The binder covers a largely aromatic surface of the bacterial outer membrane lipoprotein Blc, where a phenylalanine-rich loop lies between an acidic patch and a pair of tyrosines. It is a 71-residue minibinder that lays two helices across this surface. All structures and binding outcomes here come from computation, and none is measured.

Target sequence: MKLIRQFMLFSLSLMLLGCTGMPDTVKPVTGFDLDRYLGKWYEVARLDHSFERGLDNVSATYSMNDDGSVKVLNRGWDTEDKEWSEAIGKAKFVEAQDIAHLKVSFFGPFYGSYVVYYLEEDYSVALVSGYNSDYFWILSRTPTIESQKLEQYVEVAKNAGFDTASLIYLTMTKRKPINV

Starting binder sequence: MSKKKRREFRWAFDVLVPLQMAYIQDKGLKSLSDELIRIGVEDAGEKYGFTDEEKEELFRLVKEELKKRTQ

Structure prediction before any mutation:
Amino acid sequence: MKLIRQFMLFSLSLMLLGCTGMPDTVKPVTGFDLDRYLGKWYEVARLDHSFERGLDNVSATYSMNDDGSVKVLNRGWDTEDKEWSEAIGKAKFVEAQDIAHLKVSFFGPFYGSYVVYYLEEDYSVALVSGYNSDYFWILSRTPTIESQKLEQYVEVAKNAGFDTASLIYLTMTKRKPINV
Amino acid sequence: MSKKKRREFRWAFDVLVPLQMAYIQDKGLKSLSDELIRIGVEDAGEKYGFTDEEKEELFRLVKEELKKRTQ
Repeated sequence: MKLIRQFMLFSLSLMLLGCTGMPDTVKPVTGFDLDRYLGKWYEVARLDHSFERGLDNVSATYSMNDDGSVKVLNRGWDTEDKEWSEAIGKAKFVEAQDIAHLKVSFFGPFYGSYVVYYLEEDYSVALVSGYNSDYFWILSRTPTIESQKLEQYVEVAKNAGFDTASLIYLTMTKRKPINV
Repeated sequence: MSKKKRREFRWAFDVLVPLQMAYIQDKGLKSLSDELIRIGVEDAGEKYGFTDEEKEELFRLVKEELKKRTQ
């Protein structure tokens, strides 16, 4: 009885590993170089979701864990509580390591899809999709993007089927530093 | 519950719901079993030190929201 239950629980846990969808309209960039993608990215725009609602000065920092997975450090200023919010997650490649299709977890076996479907040649700006067209981010190495370039990225997203009229644009304002 | 713990609780809810919805949709399921919902809630509770009462409340809120979104 115990061994059968343990086997069934183990089998069920393995079935929880596959949350990796994307919109039909996007494809992950190829020739992806993870080492060039590591470091800090500023969130310049997003589609609204409860897990970021009310945050500004949002950033994601990517680094390597010892086990070969990617450490995800998300930070945002909580405008209601007036303090920094942090979350630490883990990302892994879904496909080959030169295909920008990852999965990100913050809790247990559940993963959310992370697809870079547009990436500047110099890795200065990335357009990222989640598992469907409700999830979209514009990430940049700099806190702001020049407005004509930003309009071009928004047009890329619109042509990929995202609801760009609903985008929230983040203004990076000076905030109290996190304790170092 | 402290201010920090309330923020961690809200974050756990706001992340678990879309992650579990993605799983439901990716697997073509109609709903997520109580066992699967609880696995996510227990992991959040371990990570942030939620009490048993806090974990039960998180489970109830996640289950209710998943039910709303799958109807």

Each mutant is made from, and compared with, the reference: the best design so far, initially the starting binder. Mutations always name binder positions.

The first mutant is K27F+A44E. Binder Lys27 only grazes target Met15, while Ala44, in the second helix, rests against target Phe107. Placed in the reference, the pair shifts predicted binding very unfavorably. No reliable pose emerges, so there are no new contacts to read. A charge beside Phe107 could be costly, but neither mutation is isolated.

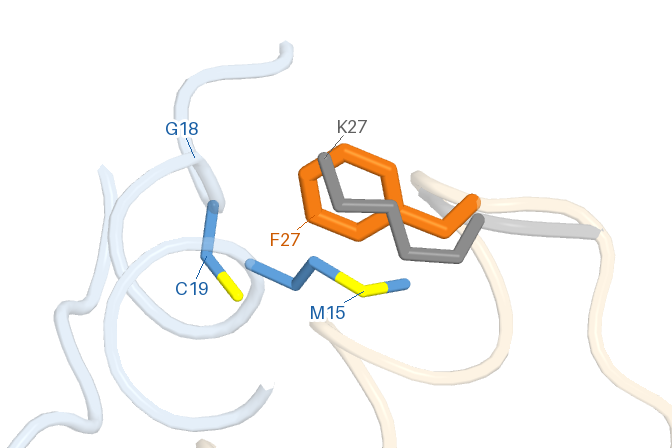
K27F overlaid on the earlier pose, with the old side chain gray, the new one orange, and target Met15, Gly18 and Cys19 blue. Dashes in these pictures mark polar contacts in a single prediction; the discussion ignores those that don't recur across predictions.

D26L+A44T changes the same alanine along with binder Asp26, which brushes target Cys19. For this binder, the pair is predicted to hinder binding severely. Again the pose is uncertain. Both mutants enlarge Ala44, which suggests little room against target Phe107, though their other mutations may contribute.

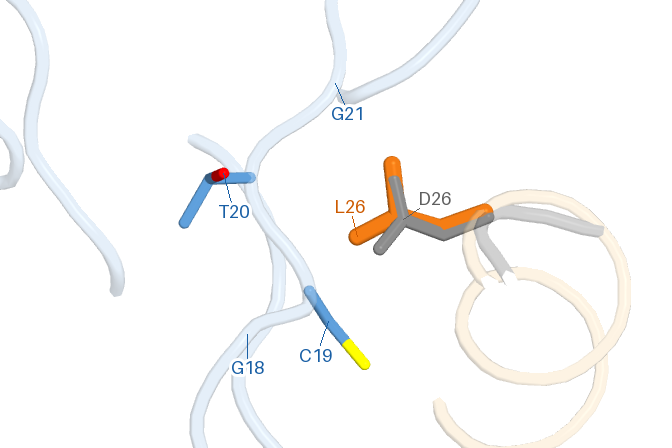
D26L overlaid on the earlier pose, near target Gly18, Cys19, Thr20 and Gly21.

P18V+D26E replaces binder Pro18, which lies in the first helix against target Phe51 and Tyr135, and lengthens the peripheral Asp26. The prediction classes this mutant as affinity-enhancing, and it becomes the reference. Val18 keeps both aromatic partners, and Glu26 just reaches target Gly18 and Thr20. Removing a mid-helix proline may steady the helix, although the credit cannot be divided.

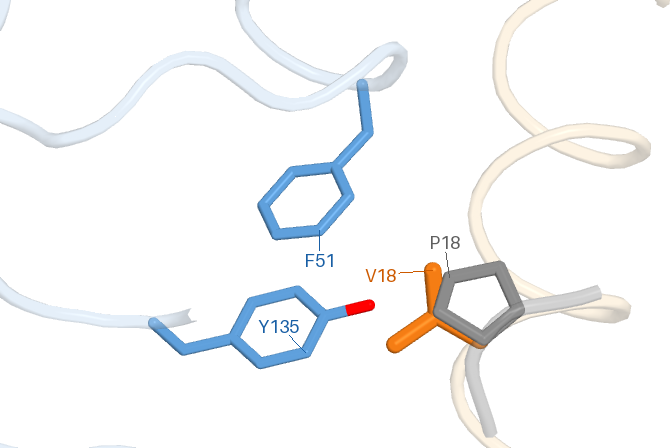
P18V with target Phe51 and Tyr135.

G28V alters a binder loop glycine with no lasting target contact. Grafting it onto the reference loosens the modelled grip. Val28 skims target Gly18 and the nearby helix gains contacts, but binder Trp11, Val15 and Leu19 lose target Phe107, Phe106 and Tyr111, respectively. The glycine may permit a turn that keeps the first helix seated.

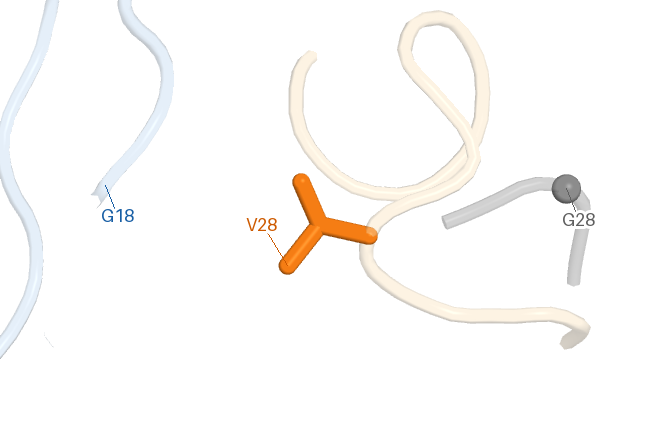
G28V near target Gly18, with the old binder overlaid on the new pose.

Q20I replaces a first-helix glutamine that leans on target Phe110. The substitution enhances predicted affinity and is carried forward. Ile20 meets the same ring, probably offering it a better nonpolar surface. Binder Lys47 loses its hydrogen bond to the backbone of target Ile88, so that bond appears dispensable.

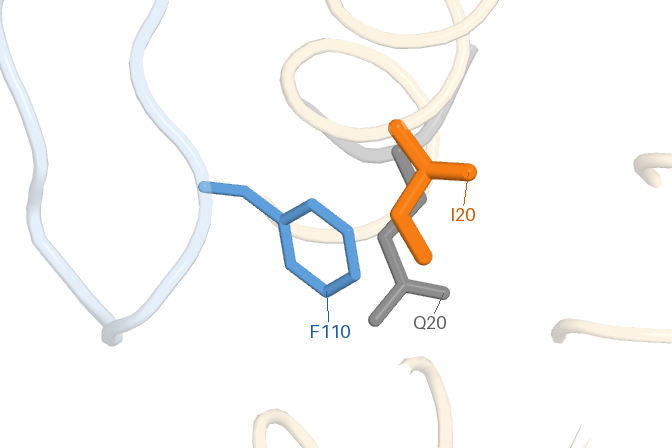
Q20I with target Phe110.

Q25W enlarges binder Gln25, which sits against target Tyr131. In the reference, it leaves computed binding about where it was and is not kept. Trp25 reaches target Asn132 as well as Tyr131, and the bond from binder Lys47 to target Ile88 returns, yet the extra contact brings no clear benefit.

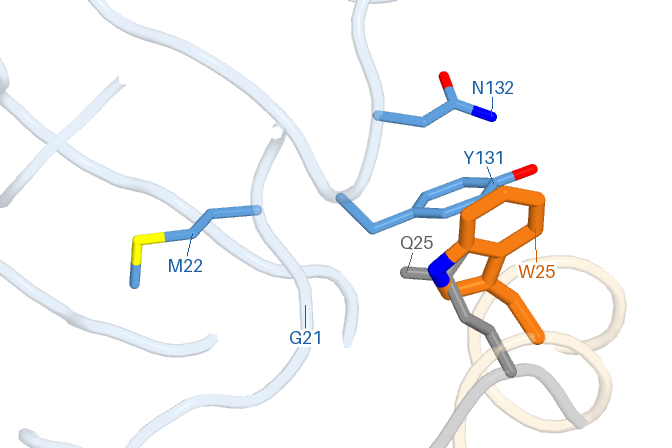
Q25W with target Gly21, Met22, Tyr131 and Asn132.

D14L+V15L changes neighbors in the first helix. Asp14 hydrogen-bonds to target Ser50 and touches Phe51, while Val15 nestles among target Phe51, Phe106 and Phe107. The pair is expected to hinder binding greatly. Leu14 keeps its neighbors but cannot make the hydrogen bond, Leu15 loses target Phe106, and binder Trp11 leaves target Phe107. Polar contacts gained elsewhere apparently cannot offset the lost bond, crowding at position 15, or both.

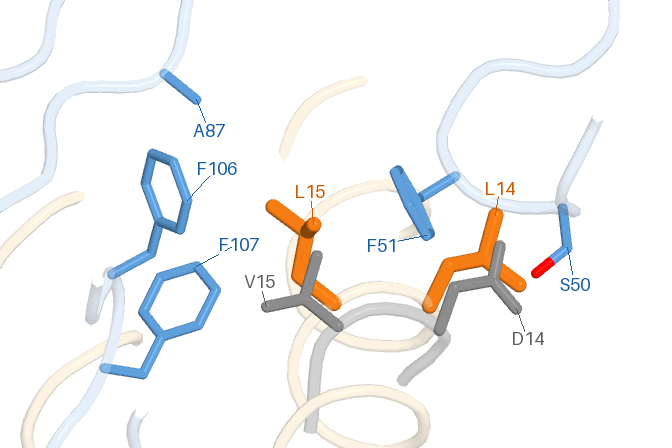
D14L+V15L with target Ser50, Phe51, Ala87, Phe106 and Phe107.

I39S+Y48I shrinks two second-helix residues, Ile39 beside target Pro109 and Tyr48 beside target Phe107. This mutant is classed as affinity-neutral in prediction, and the reference stands. Both replacements keep their partners, suggesting that these positions have some latitude.

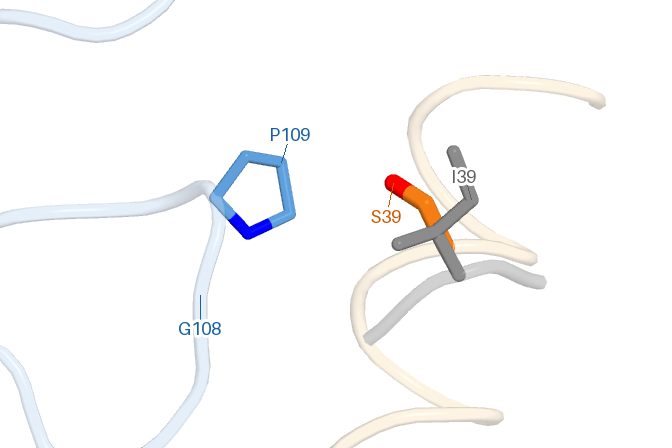
I39S with target Gly108 and Pro109.

L19M+Q25Y exchanges binder Leu19, which contacts target Phe110 and Tyr111, and Gln25, next to target Tyr131. Grafted onto the reference, the pair leaves the predicted grip essentially unchanged and is set aside. Met19 adds target Ser105 and Phe106 to the leucine's partners, and Tyr25 stays on Tyr131. Flexible methionine seems an adequate stand-in for leucine.

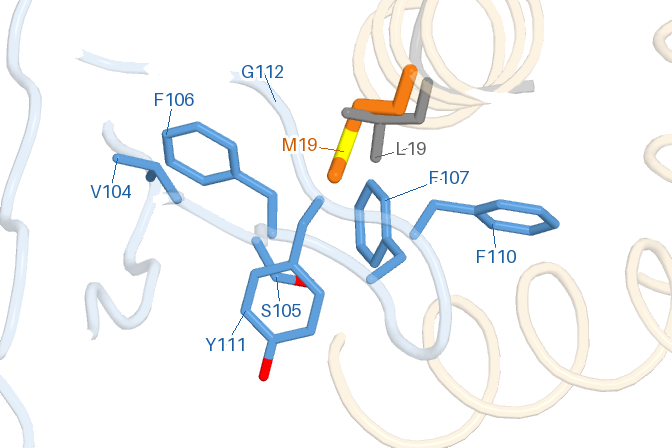
L19M with target residues including Ser105, Phe106, Phe110 and Tyr111.

V15F puts a ring where binder Val15 meets target Phe51, Phe106 and Phe107. The substitution reduces computed affinity. Phe15 retains those partners and adds target Ala87, but binder Trp11 loses target Phe107. The same loss accompanies Leu15, so extra bulk here probably disturbs the neighboring tryptophan.

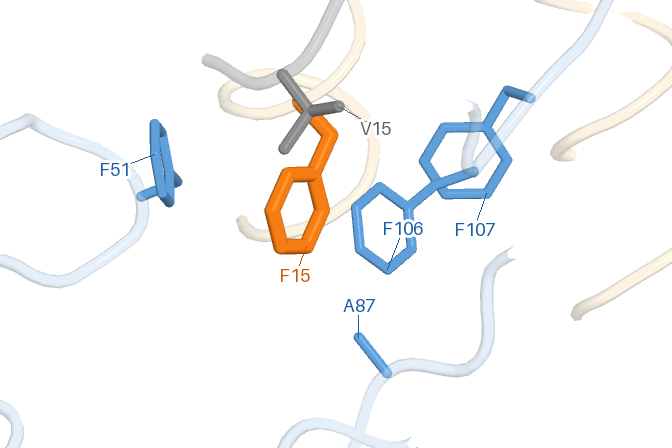
V15F with target Phe51, Ala87, Phe106 and Phe107.

V18I+K47V involves both helices. Binder Val18 touches target Phe51 and Tyr135, and Lys47 lies along target Phe107 while hydrogen-bonding to the backbone of Phe106. Introduced into the reference, the pair shifts modelled binding unfavorably. Ile18 holds the same partners, whereas Val47 loses the bond and scarcely reaches Phe107. That makes position 47 the likelier cause, without proving it.

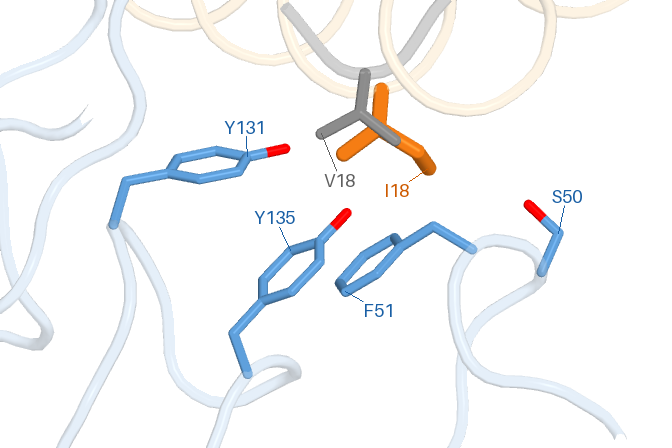
V18I with target Ser50, Phe51, Tyr131 and Tyr135.

L19I moves the branch point of binder Leu19, which bridges target Phe110 and Tyr111. For this binder, it hinders predicted binding. Ile19 keeps only Phe110. Leucine and methionine both reach Tyr111, so branching close to the backbone seems a poorer fit.

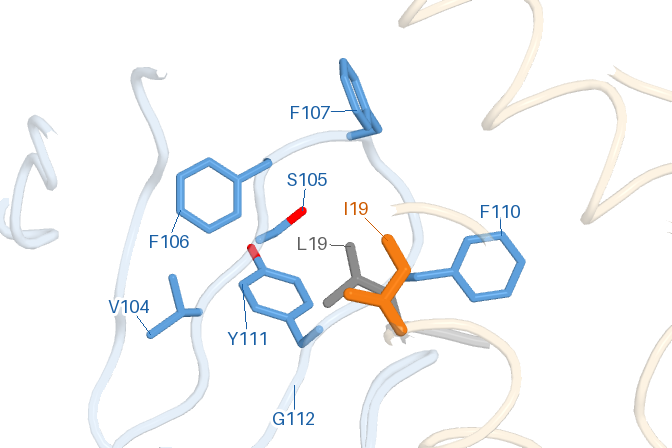
L19I with target residues including Phe106, Phe107, Phe110 and Tyr111.

L36P+A44L alters the second helix, where Leu36 touches target Phe110 and Ala44 faces target Phe107. The computed verdict is strongly affinity-reducing. Both new residues keep those partners, but binder Trp11 and Ala12 lose target Phe107, and Val15 loses target Phe106. Proline may distort the helix, and leucine may wedge the interface apart, in keeping with the other enlargements of Ala44.

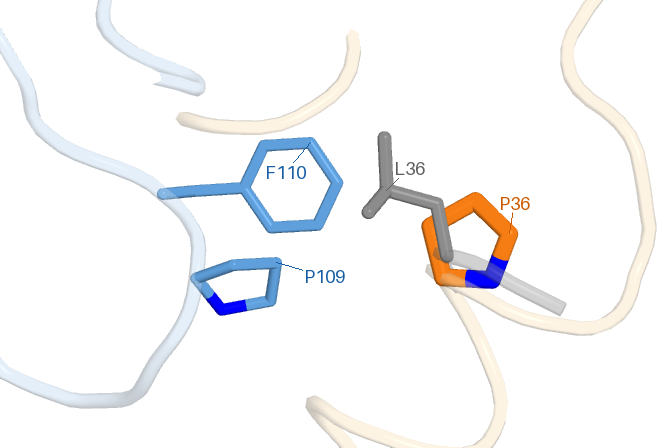
L36P with target Pro109 and Phe110.

R7H+W11Y replaces binder Arg7, which touches target Asp78 and forms salt bridges with Asp81 and Glu83, and binder Trp11, which spans target Phe51, Ala87, Phe106 and Phe107. Adding the pair to the reference loosens its predicted grip. His7 hydrogen-bonds to target Asp78 and Ser85 but lacks the salt bridges, and Tyr11 retains only target Ala87 and Phe107. Lost charge pairing and a smaller ring are both plausible costs.

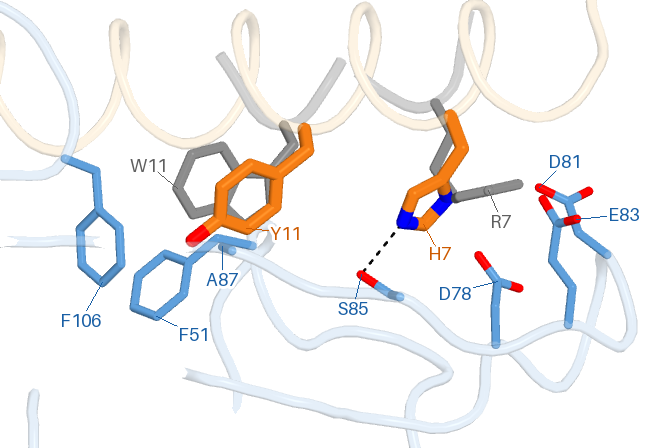
R7H+W11Y with target Phe51, Asp78, Asp81, Glu83, Ser85, Ala87 and Phe106.

L36E puts an acid where binder Leu36 lies against target Phe110. The substitution reduces expected affinity. Glu36 makes only glancing contact with the ring, although binder Asp43 and Lys47 gain contacts. A carboxylate likely prefers water to this aromatic surface.

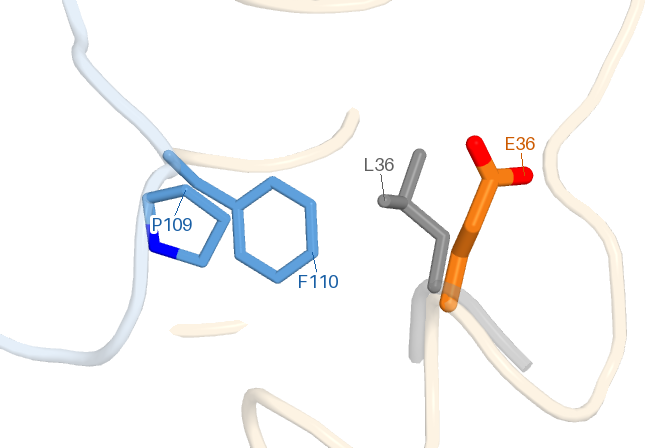
L36E with target Pro109 and Phe110.

R7A+K47L removes two positive charges from the binder: Arg7 at the target's acidic patch and Lys47 at target Phe106 and Phe107. Placed in the reference, the pair shifts predicted binding sharply for the worse. Ala7 has no stable contact, and Leu47 touches Phe107 without the backbone hydrogen bond. Binder Ala12 also loses target Phe107. The missing polar interactions are a likely cause, in unknown shares.

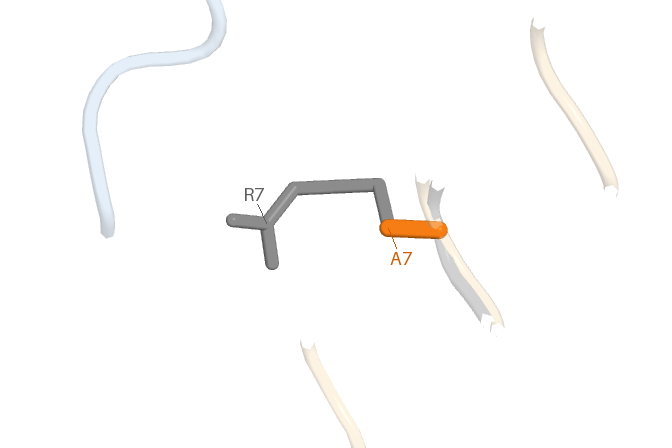
R7A with the old binder overlaid on the new pose and no target residue near enough to draw.

A22D+Q25W changes binder Ala22 and Gln25, both against target Tyr131 near the end of the first helix. The pair is predicted to help binding greatly, and this mutant becomes the reference. Asp22 touches target Gly112 and Tyr131 and hydrogen-bonds to the backbone of Ser113. Trp25 covers target Tyr131 and Asn132, and binder Glu26 now meets target Gly21. Since Q25W alone is neutral in the same background, the gain points to Asp22, probably through its carboxylate pairing with a backbone amide. Whether it also needs Trp25 is untested.

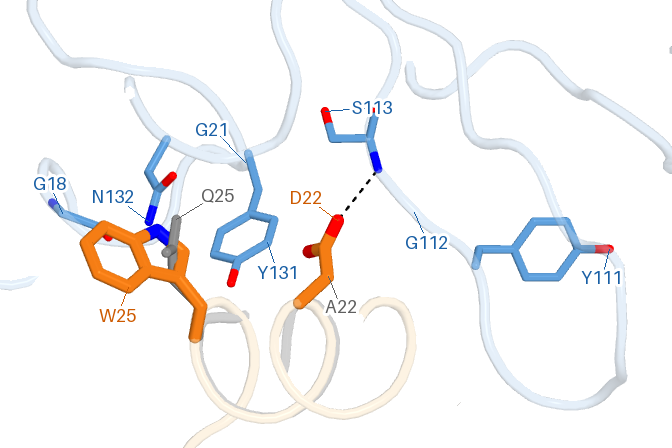
A22D+Q25W with target residues including Gly21, Gly112, Ser113, Tyr131 and Asn132.

The best design overall carries P18V+Q20I+A22D+Q25W+D26E. Its predicted binding is far better than the starting binder's, and its interface is modelled with confidence.

Final binder sequence: MSKKKRREFRWAFDVLVVLIMDYIWEKGLKSLSDELIRIGVEDAGEKYGFTDEEKEELFRLVKEELKKRTQ

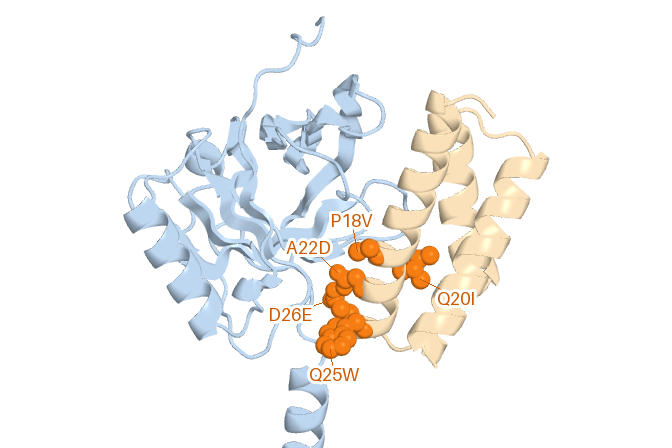
The whole final complex, with the target pale blue, the binder pale orange, and side chains that differ from the start as orange spheres.

The predictions favor a closely fitted nonpolar face over target Phe51, Phe106, Phe107 and Phe110. On the binder, that means a broad ring at Trp11, compact valines at 15 and 18, leucine or methionine at 19, aliphatic side chains at 20 and 36, and probably a small residue at 44. Around this core they favor specific polar partners: Asp22 for the backbone of target Ser113 and, on evidence from paired mutations only, Arg7 for the acidic patch, Asp14 for target Ser50 and Lys47 for nearby target backbone. Binder positions 25, 39 and 48 appear more permissive.

The predictions disfavor extra bulk at binder position 15, isoleucine at 19, valine in place of Gly28 and an acid at 36. Enlarging Ala44 or putting proline in the second helix also looks risky. On this surface, added contact is not enough for a predicted gain, especially when it draws the first helix off the target's phenylalanines.